User: How does an antibody grip a site where oily side chains sit among charges of both signs? The target is a thioredoxin, a thiol reductase from an Archaeoglobales archaeon.

Target: MIELNKENFDETISNGIVLVDFYSKQCGKCKLIEPILDDLSTKFNVKFAKLNVRENREIARRYGIIGLPVLILFENGKVLGKLKPKSDKEVKEFIESFLKS

Starting Fv, with heavy (HC) and light (LC) variable domains: VH: QVQLQQSRAELARPGASVKMSCKASGYIFKFFEMQWVKQRPGQALEWIGYIDPDTGVTKNNQKFKDKATLTADKSSSTAYMQLSSLTSDDSAVYYCARGPLRLDYWGQGTTLTVSS VL: DIVLTQSPAILSVTPGDSVSLSCRASQSISNNLHWYQQRSHESPRLLITYASKLQSGIPSRFSGNGSGTDFTLNINSVETEDFGMYFCQQSDGYPYTFGGGTKLEIK

A model of the two together, with the target as the first chain:
């Protein structure tokens, strides 16, 4: 997964479909989700990226990130969907709902 | 498979309020915004606003901020729109549609007639 | 608000003709333009997303092009079920806005 920051965030989300994992290093749930996202990134025609919210507070505020983790699916730089993931099944269903429709 | 079933036609008097519904099936309701659109006979379509059914967050076109109230019930997969202080200008067909961005599935529409 | 201007207002054709419908935006909207068909007494149906991407289940005689401010919906060899209203919608910014529509009618 690509690590995002202030320098590459806008360009990365601007074209196509991009899933962004909003995380922090202090977040236990975030650590559990990352391997699931790494595995799924090989199965979908979707760019997977991650953004550390503690290092990128302005971007996190822009998208109203309050609790972690949060997944945001972007399409051509616009928010297509948001998820506070609770399970592997829910993450897969979320991504599939937008790619199969 | 994806279906948006809207409530039946409404007849109302000026000054009243009505609440119409949009029941979703064939997809996971909380993942998608529900959008609302107005169409008067012979007139352009107007975007009213959306609701995020997972959070209850709404965004309304400023033109409709005091007219339309959007709600949703996740347990029944149903979105609602309440129109208040009705006038003859509110007589139209109202659609729900699944968003965001493009509106890929539409309900059949609910016709509202406001007459004295 | 972003204004979408569609032309012509009415387009009269014979089945088998090929036609182009115009949508012009008051400012650049990149490719954030979508096309809908509405037959008499029906709800709208999504035809084209992002100016040129054909929606699943839509016949290949429909196509779209354009970016920025000028957009076109093309119908190659109009069929009898194609008569009705066509309108564009932008998703570049809120509020979402629609064009006034083009009526495609039988000559």
């Amino acid at each position: 997964m690509i690590e995002l920051n202030k320098e590459n965030f806008d360009e990365t989300i601007s074209n196509g479909i991009v899933l962004v994992d909003f995380y922090s290093k202090q977040c236990g749930k975030c650590k559990l989700i990352e391997p699931i996202l790494d595995d799924l990134s090989t199965k979908f025609n979707v760019k997977f990226a991650k953004l550390n919210v503690r290092e990128n507070r302005e971007i996190a505020r822009r998208y109203g990130i309050i609790g972690l983790p949060v997944l945001i699916l972007f399409e051509n730089g616009k928010v297509l969907g948001k998820l506070k993931p609770k399970s592997d099944k829910e993450v897969k269903e979320f991504i599939e709902s937008f790619l199969k429709s | 498979q994806v279906q948006l079933q809207q409530s039946r036609a409404e007849l109302a008097r000026p000054g009243a309020s009505v609440k119409m519904s949009c029941k979703a099936s064939g997809y996971i309701f909380k993942f998608f915004e529900m959008q609302w659109v107005k169409q008067r006979p012979g007139q352009a379509l107007e975007w009213i606003g959306y609701i995020d059914p997972d959070t209850g967050v709404t965004k309304n076109n400023q033109k409709f901020k005091d007219k339309a109230t959007l709600t949703a019930d996740k347990s029944s997969s149903t979105a609602y729109m309440q129109l208040s202080s009705l006038t003859s200008d509110d007589s139209a067909v109202y659609y729900c549609a699944r968003g965001p961005l493009r509106l890929d599935y539409w309900g059949q529409g609910t016709t509202l007639t406001v007459s004295s | 608000d972003i204004v979408l201007t569609q032309s012509p207002a009415i387009l009269s054709v014979t089945p088998g003709d090929s036609v182009s419908l115009s949508c012009r935006a008051s400012q650049s909207i990149s490719n954030n333009l979508h096309w809908y068909q509405q037959r008499s007494h029906e709800s709208p149906r999504l035809l084209i997303t992002y100016a040129s991407k054909l929606q699943s289940g839509i016949p290949s005689r429909f196509s779209g092009n354009g970016s920025g401010t000028d957009f076109t919906l093309n119908i190659n060899s109009v069929e009898t079920e194609d008569f009705g209203m066509y309108f564009c919608q932008q998703s570049d910014g809120y509020p979402y806005t629609f064009g006034g529509g083009t009526k495609l009618e039988i000559k």

Advisor: It has to cover the oily surface without stranding the charges. All structures and binding outcomes here come from computation, not experiment. Numbering runs sequentially along each chain, and residues without HC or LC belong to the target.

In CDR-H1, HC Ile28, Lys30, Phe31 and Phe32 face a helix bearing Glu90, Glu93, Phe94, Ser97 and Phe98. In CDR-H3, HC Pro100, Leu101 and Arg102 meet the strand residues Leu80, Lys78 and Glu75, respectively. LC Tyr50 also reaches Glu75, and LC Asp92 reaches Lys78. Each step is compared with the parent sequence, the best design so far.

User: What does HC Phe31→Tyr + HC Phe32→Tyr do?

Advisor: It is predicted to weaken binding greatly. Originally HC Phe31 rests against Glu93 and Phe94, and HC Phe32 against Ser97 and Phe98. With both hydroxyls added, no reliable binding arrangement emerges, and neither mutation can be singled out.

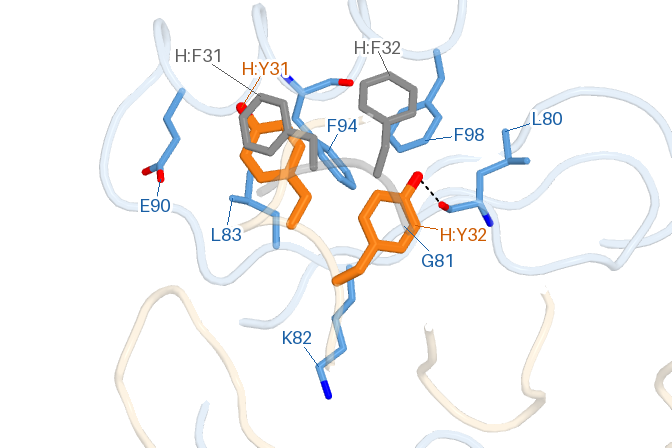
HC Phe31→Tyr + HC Phe32→Tyr near Phe94 and Phe98, with old side chains gray, new ones orange and target residues blue. Dashes in these pictures mark polar contacts in a single prediction; the description keeps to bonds found in a majority of the models.

User: And LC Tyr50→Arg, in CDR-L2?

Advisor: It comes out far behind in the prediction. Tyrosine lies against Glu75 and hydrogen-bonds to it, while arginine keeps contact and forms a salt bridge. That looks attractive, but HC Arg102 already pairs with Glu75, so another positive charge may be a poor exchange for a ring.

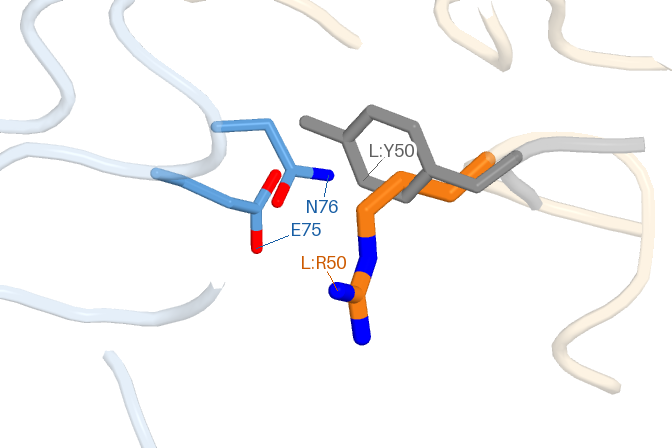
LC Tyr50→Arg beside Glu75 and Asn76.

User: What about LC Ser91→Asp, in CDR-L3?

Advisor: Predicted binding is essentially unchanged, so the parent sequence stays. Serine only grazes Lys78, whereas aspartate makes a salt bridge and a backbone hydrogen bond with it. The cost of stripping water from the charges may cancel the gain.

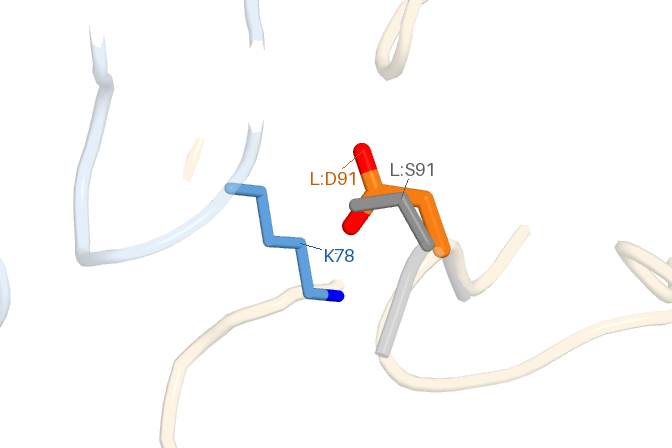
LC Ser91→Asp beside Lys78.

User: How does HC Pro100→Asn + HC Arg102→Ser fare?

Advisor: The modelled interface deteriorates severely, with no dependable placement of the antibody. The pair removes both the proline ring that covers Leu80 and the charge that pairs with Glu75. Either loss could be responsible.

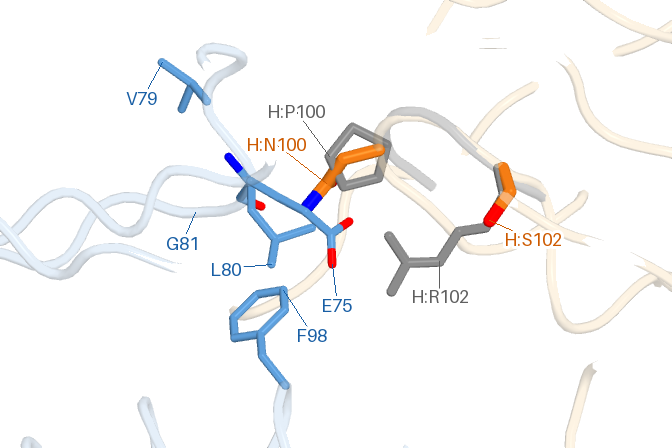
HC Pro100→Asn + HC Arg102→Ser, overlaid on the parent's pose, near Glu75 and Leu80.

User: What happens with HC Phe32→Leu?

Advisor: This variant is predicted to bind much more weakly. Phenylalanine lies against Ser97 and Phe98, but leucine yields no trustworthy pose. Being hydrophobic is apparently not enough, and the shorter, branched side chain may lack the reach.

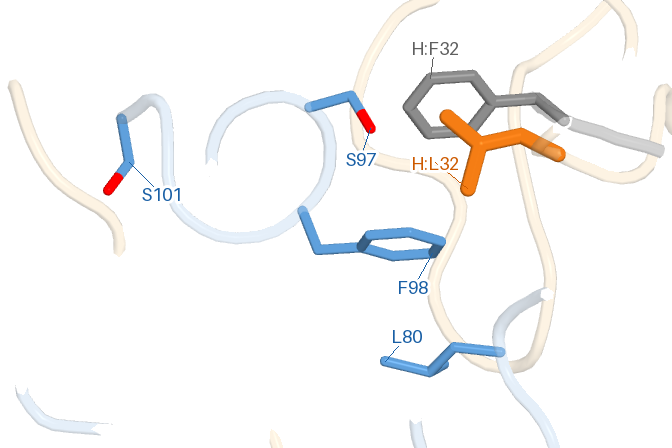
HC Phe32→Leu near Ser97 and Phe98.

User: And HC Phe31→Ser?

Advisor: It is predicted to impair binding heavily, and the complex becomes uncertain. Serine is probably too small and polar to replace a ring spread over Glu93 and Phe94.

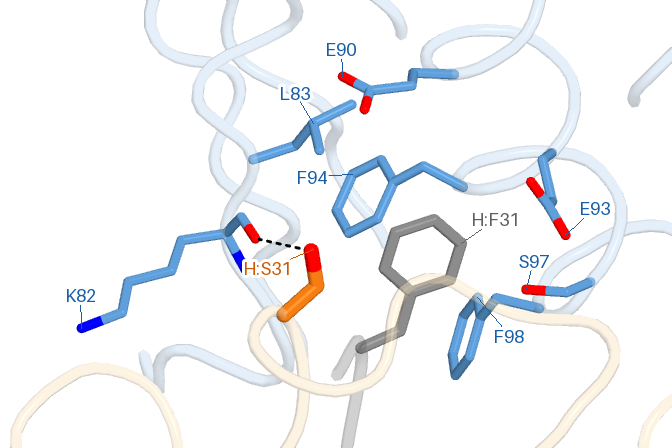
HC Phe31→Ser near Glu93 and Phe94.

User: What does HC Leu101→Asn change?

Advisor: It comes out about level in the prediction and is not kept. Leucine leans on Lys78, while asparagine instead hydrogen-bonds to the backbone of Val79, and HC Phe31 gains contact with Glu90 and Phe98. The trade appears even.

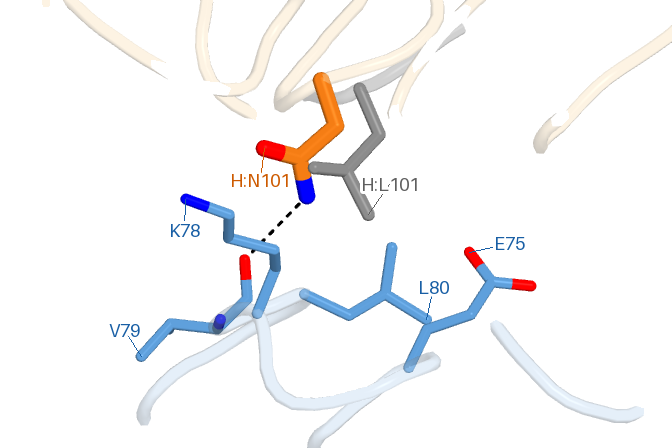
HC Leu101→Asn near Lys78 and Val79.

User: How about HC Phe31→His + LC Gly93→Asn?

Advisor: The pair falls far behind in the prediction, with no convincing pose. Histidine offers Glu93 and Phe94 a smaller, more polar ring. LC Gly93 has no lasting target contact, but replacing it could reshape CDR-L3, so the cause remains open.

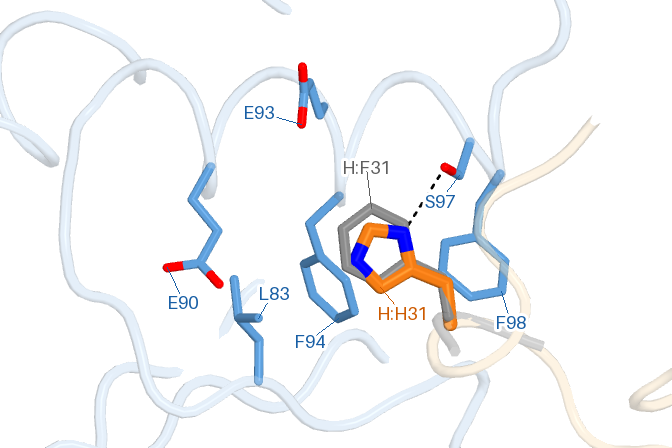
HC Phe31→His near Glu93 and Phe94.

User: And HC Phe32→Arg?

Advisor: The modelled interface improves, and this becomes the parent sequence. Arginine keeps the ring's contact with Phe98 and now hydrogen-bonds to the backbone of Ser97. Elsewhere, HC Phe31 reaches Glu90, and HC Asp104 hydrogen-bonds to Ser101. Arginine's length and flat, hydrogen-donating tip plausibly suit the end of this helix, combining packing with a bond that leucine cannot offer.

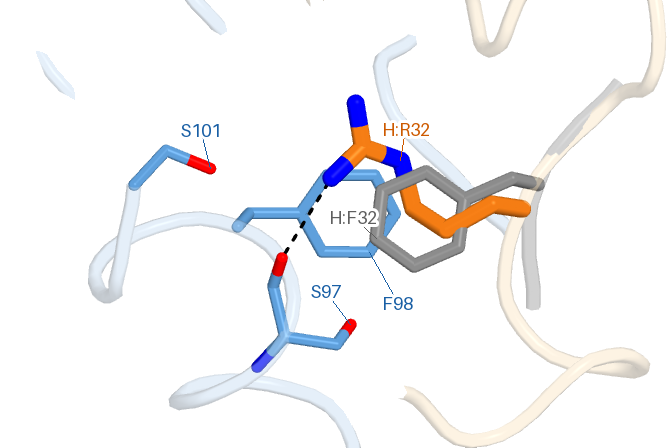
HC Phe32→Arg near Ser97, Phe98 and Ser101.

User: What about LC Tyr50→Phe?

Advisor: Predicted binding holds steady, and tyrosine stays. The hydrogen bond to Glu75 goes, but the ring still rests on that residue and also touches Asn76. This suggests the ring matters more than its hydroxyl.

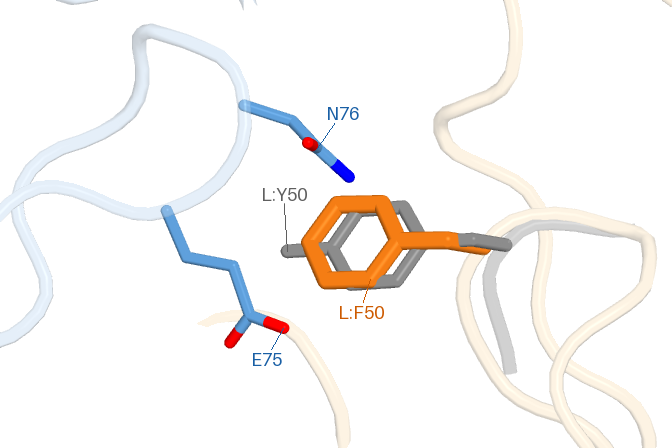
LC Tyr50→Phe beside Glu75 and Asn76.

User: How does HC Phe31→Tyr + LC Asn31→Met do?

Advisor: It is predicted to strengthen binding, and both mutations join the parent sequence. By now HC Phe31 touches Leu83, Glu90, Glu93, Phe94 and Ser97. Tyrosine retains the last three and hydrogen-bonds to Glu93, though the bond between HC Asp104 and Ser101 disappears. In CDR-L1, asparagine merely brushes Asn76, and methionine has no persistent contact. The new hydrogen bond may help, but this step cannot divide the credit.

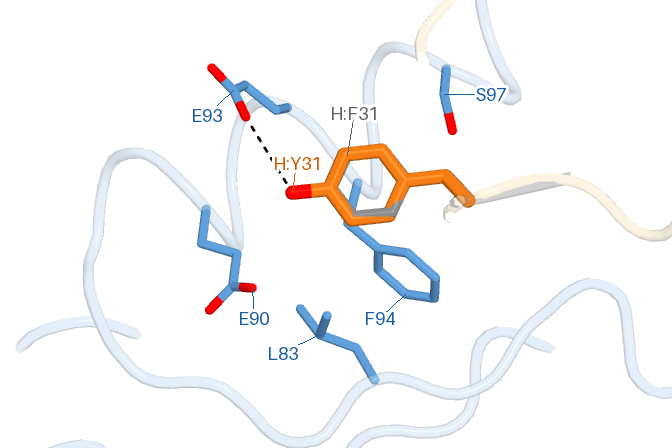
HC Phe31→Tyr near Glu93, Phe94 and Ser97.

User: What about HC Ile28→Thr + LC Ser91→Leu?

Advisor: The modelled interface deteriorates sharply. Threonine loses isoleucine's contact with Glu93. Leucine goes beyond serine's faint touch with a backbone hydrogen bond to Lys78, and HC Pro100 reaches Phe98. However, HC Tyr31 loses its bond to Glu93, and LC Asp92 loses the parent's salt bridge to Lys78. Both ends of the site seem disturbed, so either mutation could contribute.

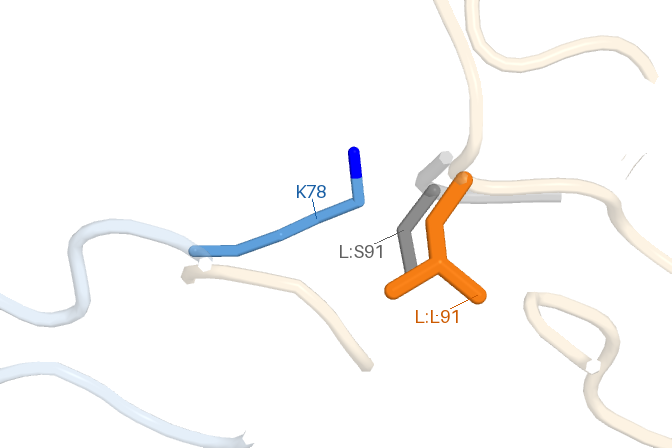
LC Ser91→Leu beside Lys78.

User: What does the reversal HC Tyr31→Phe do?

Advisor: It ties in the prediction, so tyrosine remains. Phenylalanine gives up the Glu93 hydrogen bond but regains Leu83 and Glu90. Meanwhile, LC Asp92 loses its salt bridge, and HC Lys30 comes near the like-charged Lys86. Either ring seems to serve, so the hydroxyl alone does not account for the earlier gain.

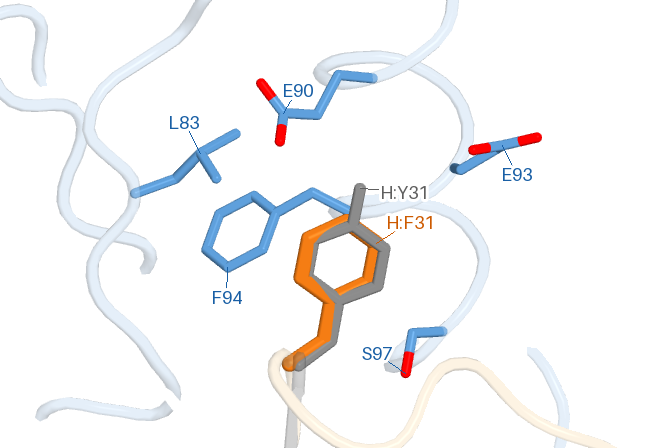
HC Tyr31→Phe near Leu83, Glu90 and Glu93.

User: And LC Tyr50→Lys?

Advisor: It is predicted to bind more weakly. Lysine touches Asn76 but loses both the packing and the hydrogen bond with Glu75. Together with the arginine and phenylalanine results, this points to a preference for an aromatic ring over a flexible cation.

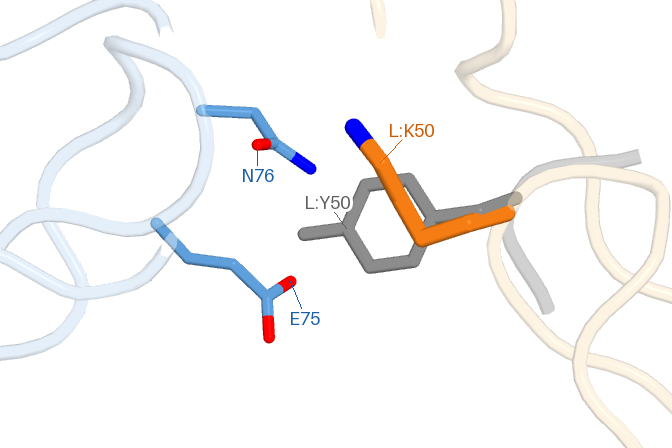
LC Tyr50→Lys beside Glu75 and Asn76.

User: How does HC Tyr31→Phe + HC Arg102→Lys fare?

Advisor: It comes out behind in the prediction. Phenylalanine still covers Glu93, Phe94 and Ser97, without the hydrogen bond, and lysine preserves the Glu75 salt bridge. Since the reversal alone is neutral, lysine or the combination may be responsible, though the contacts explain little.

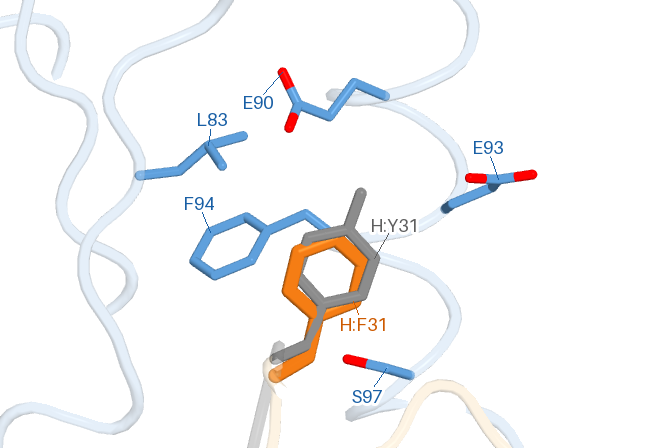
HC Tyr31→Phe near Glu93, Phe94 and Ser97.

User: And HC Val57→Asn + HC Arg102→Lys?

Advisor: The modelled interface is about as good as before, and neither mutation is kept. HC position 57, in CDR-H2, has no regular target contact with either side chain, and lysine again pairs with Glu75. Lysine is therefore tolerated in this setting, with HC Tyr31 present.

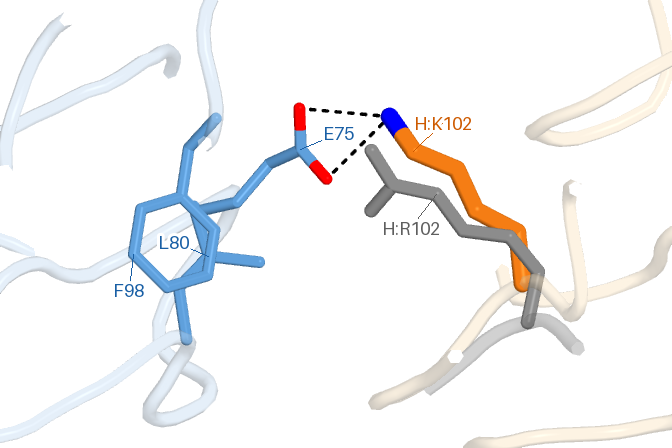
HC Arg102→Lys near Glu75, Leu80 and Phe98.

User: What about HC Val57→Asn + HC Thr58→Ser?

Advisor: Predicted binding hardly moves, and the parent sequence stands. Neither CDR-H2 position engages the target consistently before or after, which probably explains the indifference.

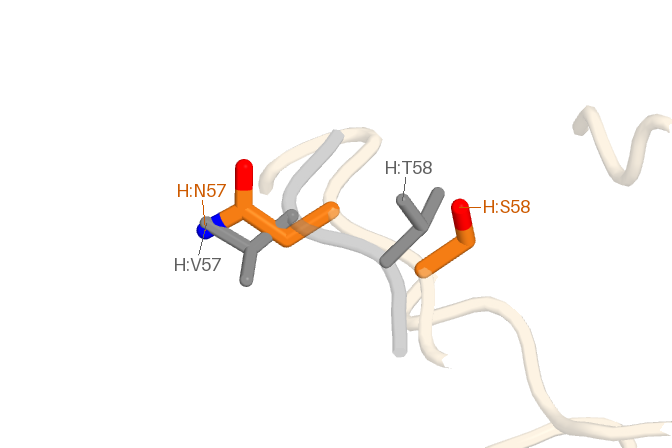
HC Val57→Asn + HC Thr58→Ser, with no target residue close enough to be drawn.

User: Which design is best overall?

Advisor: The one carrying HC Phe31→Tyr + HC Phe32→Arg + LC Asn31→Met. It is predicted to bind far more tightly than the starting Fv, with a confidently modelled interface.

Final sequences: VH: QVQLQQSRAELARPGASVKMSCKASGYIFKYREMQWVKQRPGQALEWIGYIDPDTGVTKNNQKFKDKATLTADKSSSTAYMQLSSLTSDDSAVYYCARGPLRLDYWGQGTTLTVSS VL: DIVLTQSPAILSVTPGDSVSLSCRASQSISMNLHWYQQRSHESPRLLITYASKLQSGIPSRFSGNGSGTDFTLNINSVETEDFGMYFCQQSDGYPYTFGGGTKLEIK

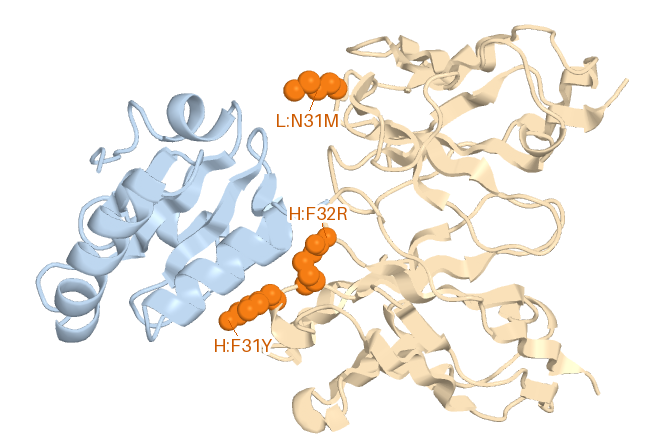
The whole final complex, with the target pale blue, the binder pale orange and side chains that differ from the start as orange spheres.

User: So what does this target want from a binder?

Advisor: Along the helix, the predictions favor phenylalanine or tyrosine at HC 31, covering Glu93 and Phe94, and arginine at HC 32, lying against Phe98 and bonding to the Ser97 backbone. HC Ile28 on Glu93 and the salt bridge from HC Lys30 to Glu90 accompany them, though neither is tested alone.

Along the strands, they favor an aromatic ring at LC 50 and a positive charge at HC 102 for Glu75, with arginine the safer choice. HC Pro100 on Leu80 and LC Asp92 at Lys78 are retained without individual tests. HC 101 accepts leucine or asparagine, and the role of LC Met31 is unexplained.

The predictions argue against serine at HC 31, leucine at HC 32, arginine or lysine at LC 50, and giving up HC Pro100 and HC Arg102 together. An extra salt bridge does not guarantee a predicted gain here, especially when it displaces a well-packed ring.